# Fitting a Minibinder to a VbhA Antitoxin Domain

A lone tryptophan sits near the end of our target's sequence, in a helix it shares with leucines and arginines. The target is an antitoxin VbhA domain-containing protein from Gordonia, possibly just one domain of it, and the binder is a helical protein of 83 residues. Every structure and binding effect here, however plausible, is computed rather than measured.

Target: MTDHRPELRFSAALTPLTARQKADLIGTLGSAMHEGLDPDDEFVATMVALRLGDLSRDELLATWRRA

Starting binder: SMRKLIVVMLVNSIGADKALDILYDLAEKLGVKLERKFEGMSKTEKLAEGIKIMGEPNPEYAEAVIDKLLKADEKKQKAEAAQ

The two are predicted to dock like this:
């Protein structure tokens, strides 16, 4: 079912975030969907890792160099 | 794509005006031809413009944009954590 709201669909991945971080990322997911993008589990996990400090800026940029 | 999705996050984090300024300033610096048109645009229209710009295939530009947006985002996150 594609009718899931991002706060429900990604609930488990969002759990480690603070309430503010979670609200911000949920808003980002909604904006992306409104623009016709399709955020997936990989995107959400990446953004959560970034916000928690588990992923550095350099590590994120390196993933695009491989693309 | 991941690149476009990350731009959405960064625009929402640092604000559409600052994000677009970074995009256009880097375009001028790196010789990428972009039409400045964010005057009078809504926040939603500015977001759509940022997504469109990140669809362009210039990898040097794309990396420079994301790097600078991430630095601005990190600065904002540190400032909020200190309050």
């Amino acid at each position: 079912m594609t009718d899931h709201r991002p706060e429900l669909r990604f609930s488990a991945a969002l759990t480690p975030l603070t309430a503010r971080q979670k609200a911000d990322l949920i808003g980002t997911l909604g904006s992306a969907m409104h623009e016709g993008l399709d955020p997936d589990d990989e995107f959400v996990a990446t953004m959560v890792a970034l916000r928690l400090g588990d992923l550095s800026r350099d590590e994120l940029l390196a993933t695009w160099r491989r693309a | 794509s991941m690149r476009k999705l990350i731009v959405v996050m960064l625009v929402n984090s640092i604000g559409a005006d600052k994000a677009l300024d970074i995009l256009y300033d880097l375009a001028e610096k790196l010789g990428v031809k972009l039409e400045r048109k964010f005057e009078g645009m809504s926040k939603t229209e500015k977001l759509a413009e940022g997504i469109k710009i990140m669809g362009e295939p210039n990898p040097e530009y794309a990396e420079a944009v994301i790097d600078k947006l991430l630095k601005a985002d990190e600065k904002k996150q540190k400032a909020e954590a200190a309050q």

The binder initially meets the target mainly through helices 1 and 4. Each design mutates the baseline, the best binder so far, and is compared with it.

## 1. Q77D

Problem: Would Q77D make a stronger or weaker candidate?

Solution: Much weaker, by prediction. Binder Q77, in helix 4, rests against target R51. Aspartate might seem a natural partner for arginine, but the variant has no reliable modelled pose. Glutamine's extra reach may matter more than charge.

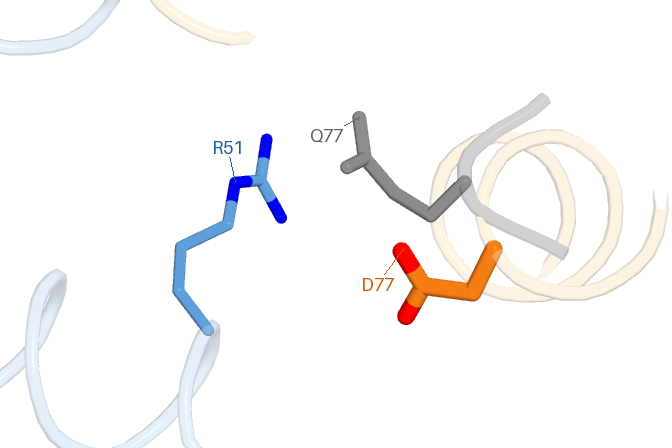
Q77D, overlaid on the earlier pose near target R51, with the old side chain gray, the new one orange and target residues blue. The close-ups each come from a single predicted structure, whose polar contacts are dashed; some don't hold up in repeat predictions, and the text doesn't count them.

## 2. E63A

Problem: Would E63A disrupt binding?

Solution: No, predicted binding looks undisturbed. Binder E63, in helix 4, forms a salt bridge with target R65, while alanine only grazes target L61. The bridge appears dispensable, perhaps because water competes for both charges. The baseline keeps E63.

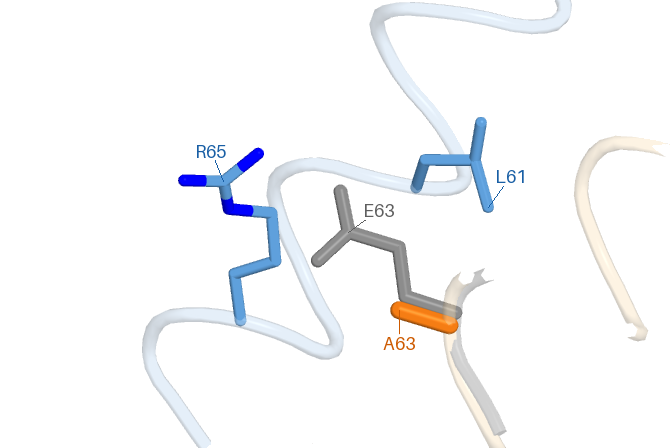
E63A with target L61 and R65.

## 3. I66L/D73E

Problem: What does I66L/D73E do to predicted binding?

Solution: Decline. Both helix 4 residues keep their partners: L66 touches target L61 and W64, and E73 pairs with target R51. However, binder Q77 loses contact with R51. Either reshaped side chain could be upsetting the fit.

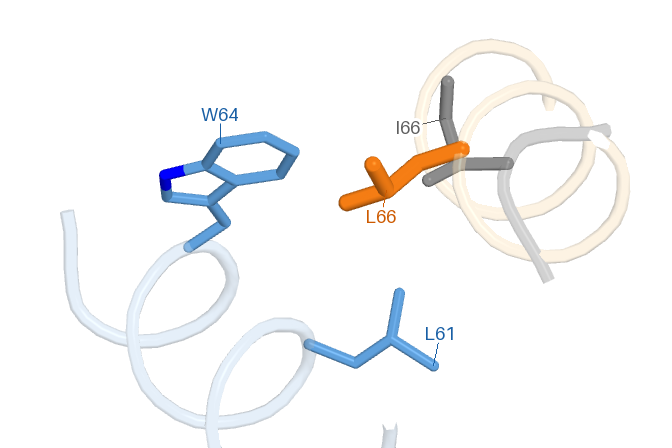
I66L with target L61 and W64.

## 4. I6K

Problem: Does I6K strengthen or weaken the candidate?

Solution: It is predicted to weaken it greatly. Binder I6, in helix 1, nestles against target M47, L60 and W64. With lysine, no dependable pose emerges, probably because burying a charge among these hydrophobic residues is costly.

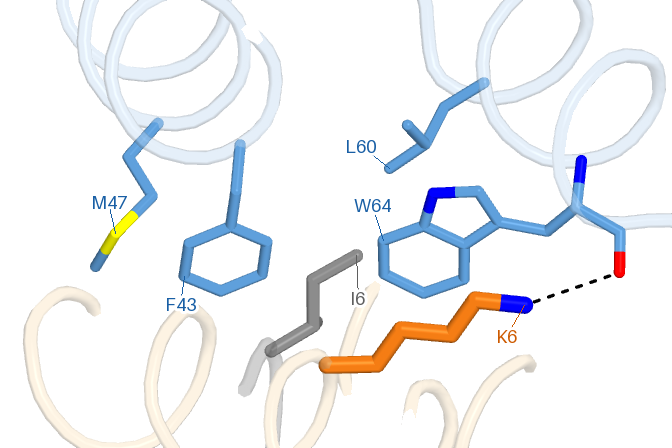
I6K with target F43, M47, L60 and W64.

## 5. L47I/Q77P

Problem: Would L47I/Q77P interfere with binding?

Solution: Yes, severely, in the prediction. Binder L47, in helix 3, leans on target E35, and Q77 on target R51, but the variant cannot be placed with confidence. Proline's tendency to break helices makes it the natural suspect, though L47I is not tested separately.

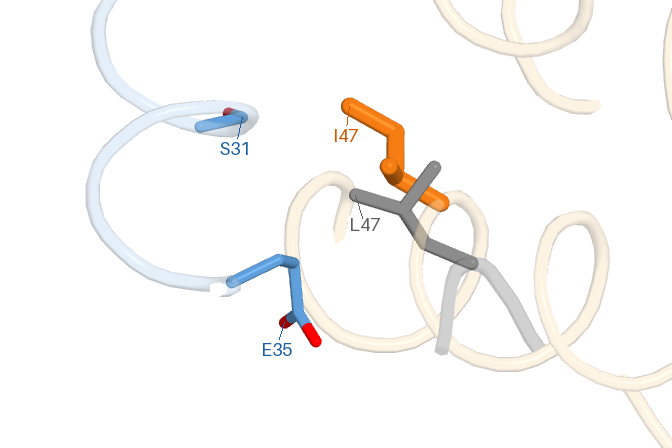
L47I with target S31 and E35.

## 6. M9F/E45K

Problem: How would you sum up the predicted effect of M9F/E45K?

Solution: A large improvement. In helix 1, binder M9 touches target T28 and M47. Phenylalanine keeps these and adds target L25, F43, L50 and R51, suggesting that its ring fills a largely hydrophobic pocket. Binder R3 also gains hydrogen bonds to the backbone of target W64 and R65.

Position 45, in helix 3, has no lasting target contact before or after, but the mutations arrive together, so neither can claim the credit. Both enter the baseline.

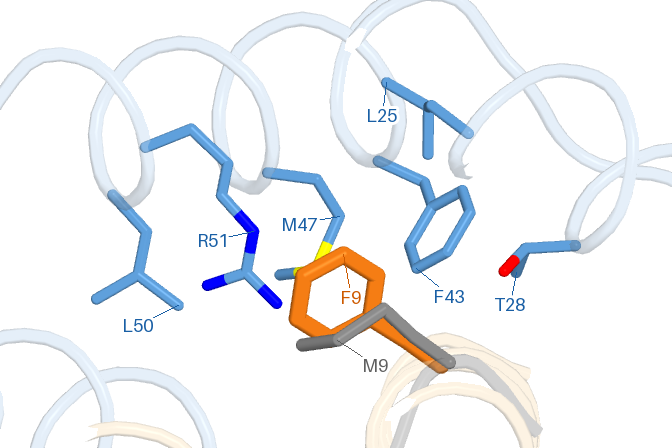
M9F with target L25, T28, F43, M47, L50 and R51.

## 7. F9V/T44I

Problem: Is F9V/T44I a stronger or weaker candidate?

Solution: Stronger, the prediction suggests. The smaller V9 keeps target T28, F43 and M47 but gives up L25, L50 and R51. In helix 3, isoleucine sits against target E35, as threonine does. These contacts do not explain the gain. Both mutations carry forward.

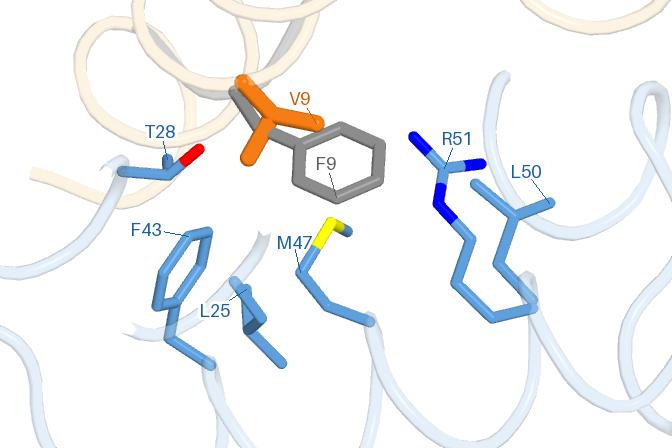
F9V with target L25, T28, F43, M47, L50 and R51.

## 8. S1L/E80G

Problem: Would S1L/E80G harm binding?

Solution: Yes, predicted binding falls sharply. Binder S1, at the chain's tip, brushes target L37, and leucine makes no consistent contact. In helix 4, glycine removes a like-charge pairing between binder E80 and target D24 and only skims target R20. Its flexibility may loosen the helix, but either mutation could be responsible.

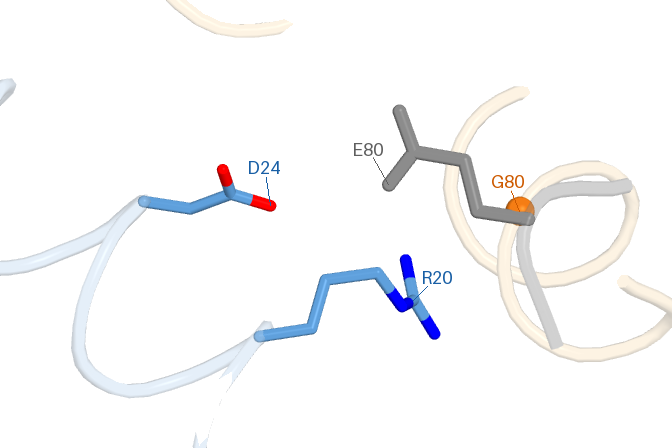
E80G with target R20 and D24.

## 9. K45F/Q83N

Problem: Briefly, what is the predicted consequence of K45F/Q83N?

Solution: A steep decline. Binder K45 grazes target E35, and phenylalanine grazes E35 and L37. Position 83, the binder's last, stays clear of the target, while binder V8 loses target S31. Removing a positive charge near E35 may hurt, though these small changes hardly explain such a drop.

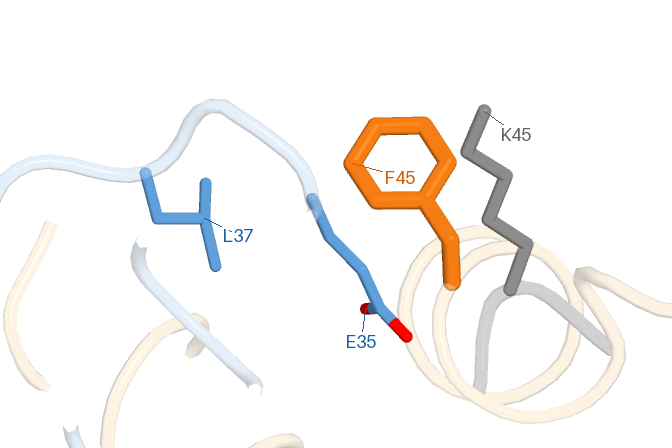
K45F with target E35 and L37.

## 10. V9F

Problem: Would V9F yield a stronger or weaker candidate?

Solution: Stronger, as modelled. The ring recovers target L25, L50 and R51, and binder N12 gains a hydrogen bond to the backbone of target D24. Phenylalanine beats valine here, plausibly by filling the pocket better, and joins the baseline.

This binder differs from design 6 only by T44I, so that mutation appears to account for the gain in design 7. Isoleucine may sit better against the carbon portion of target E35.

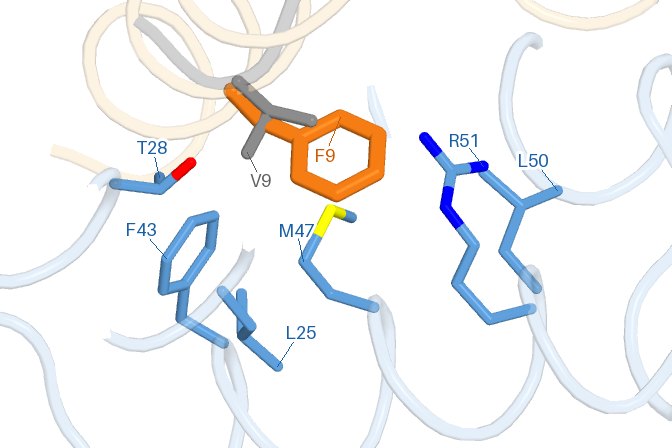
V9F with target L25, T28, F43, M47, L50 and R51.

## 11. R3M/E80D

Problem: Would R3M/E80D disrupt binding?

Solution: Yes, the predicted loss is large. Binder R3, in helix 1, hydrogen-bonds to the backbone of target W64, R65 and A67. Methionine still touches W64 but loses those bonds. Meanwhile, shortening binder E80 to aspartate breaks the salt bridge it now makes with target R20. Both losses may contribute.

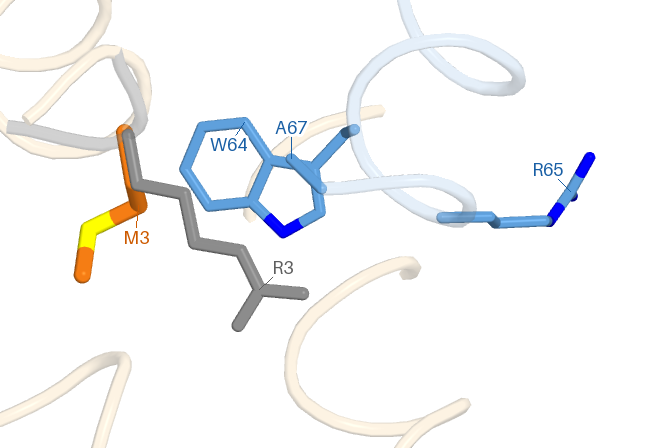
R3M with target W64, R65 and A67.

## 12. L5N/I51V

Problem: How is L5N/I51V expected to affect binding?

Solution: A major decline. Binder L5, in helix 1, covers target L37, P39 and F43. Asparagine loses P39 and brings a polar amide to a greasy patch. In helix 3, binder I51 reaches target W64, while the shorter valine does not. Both mutations plausibly erode hydrophobic packing.

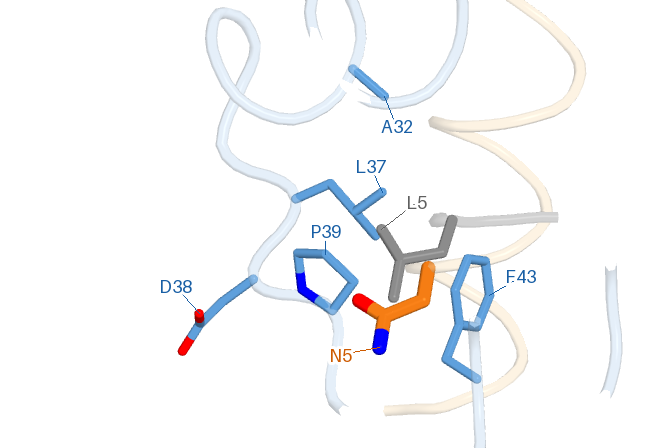
L5N with target A32, L37, D38, P39 and F43.

## 13. E39A

Problem: Is E39A a stronger or weaker candidate?

Solution: Neither; it is predicted to be about equivalent. This binder loop position has no sustained target contact with either side chain, so its charge probably matters little. The baseline stands.

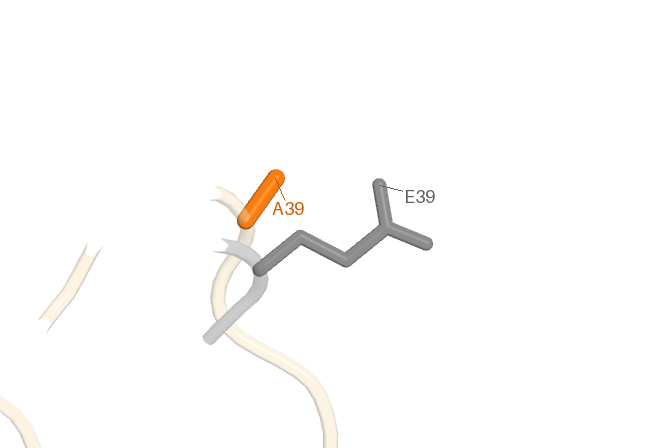
E39A, with no target residue close enough to draw.

## 14. R3L

Problem: Would R3L compromise binding?

Solution: Yes, heavily, by prediction. Like methionine in design 11, leucine touches target W64 but cannot replace arginine's hydrogen bonds to the target backbone. Binder M2, F9 and I51 also lose target A67, F43 and W64, respectively. As a single mutation, this supports R3 as an anchor at the end of the target's last helix.

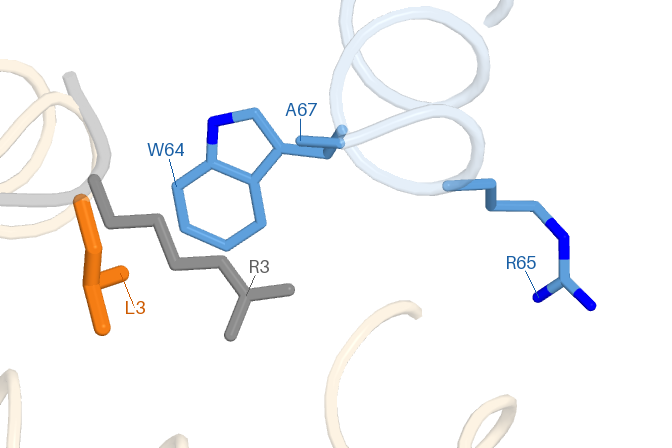
R3L with target W64, R65 and A67.

## 15. K68A/K75E

Problem: In a word or two, what effect is predicted for K68A/K75E?

Solution: Essentially none. Both positions lie in binder helix 4, and neither engages the target before or after, which likely explains why removing one charge and reversing another is tolerated. Neither mutation is kept.

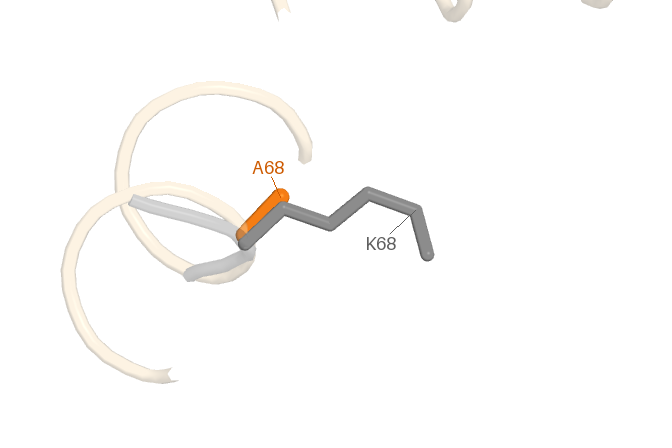
K68A, with no target residue close enough to draw.

## 16. I66V/D73Q

Problem: Would I66V/D73Q be a stronger or weaker candidate?

Solution: Weaker, it is predicted. Binder V66 still meets target L61 and W64, but neutral Q73 loses the salt bridge to target R51 and merely brushes target L50. Binder F9 also loses target L25, T28 and F43. The missing charge may matter, yet design 3 keeps the bridge and also declines, so precise shape at either position may count too.

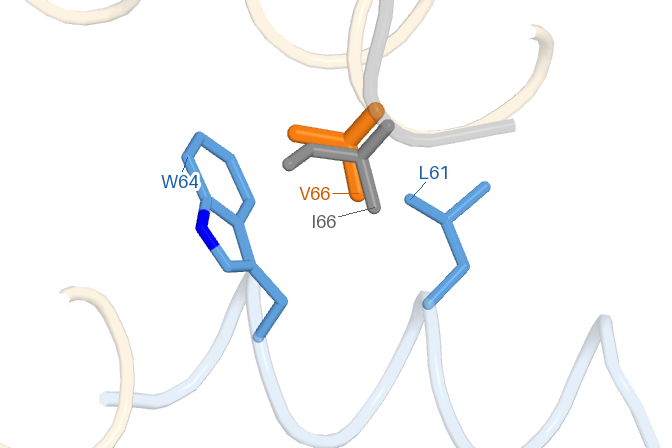
I66V with target L61 and W64.

## 17. L30H

Problem: Would L30H disturb binding?

Solution: No, predicted binding is about the same. Binder position 30, in helix 2, makes no regular target contact as leucine or histidine, so the added polarity probably goes unfelt at the interface. The baseline keeps leucine.

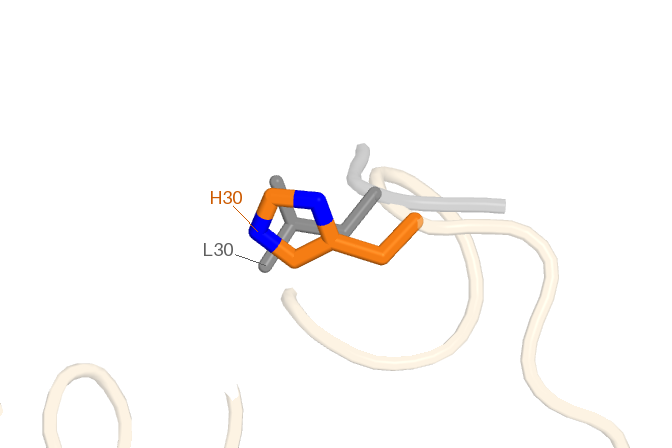
L30H, with no target residue close enough to draw.

## What the target wants

Design 10 is the best overall. It carries M9F/T44I/E45K, has a confidently modelled interface and is predicted to bind far better than the starting binder.

Final binder: SMRKLIVVFLVNSIGADKALDILYDLAEKLGVKLERKFEGMSKIKKLAEGIKIMGEPNPEYAEAVIDKLLKADEKKQKAEAAQ

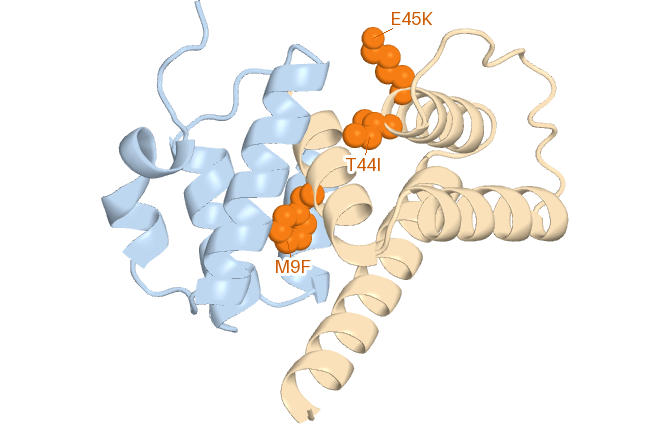
The final complex, with the target pale blue, the binder pale orange and side chains that differ from the start as orange spheres.

The predictions favor a hydrophobic face on binder helix 1: phenylalanine over valine at 9 for the pocket around target M47, isoleucine at 6 against target W64, and probably leucine at 5 against target L37, P39 and F43. Beside that face, they favor arginine at 3 to hydrogen-bond with the target's terminal backbone. In helix 3, isoleucine at 44 is preferred to threonine against target E35.

Along helix 4, they favor keeping Q77 against target R51. Paired mutations more tentatively support the binder's I51 and I66 against target W64, D73 against target R51, and E80 against target R20.

The changes to avoid are a positive charge at binder position 6, a hydrophobic replacement for R3, aspartate at 77 and, probably, proline or glycine in helix 4. The binder's E63 salt bridge looks optional, and its positions 30, 39, 68 and 75 tolerate the mutations tried.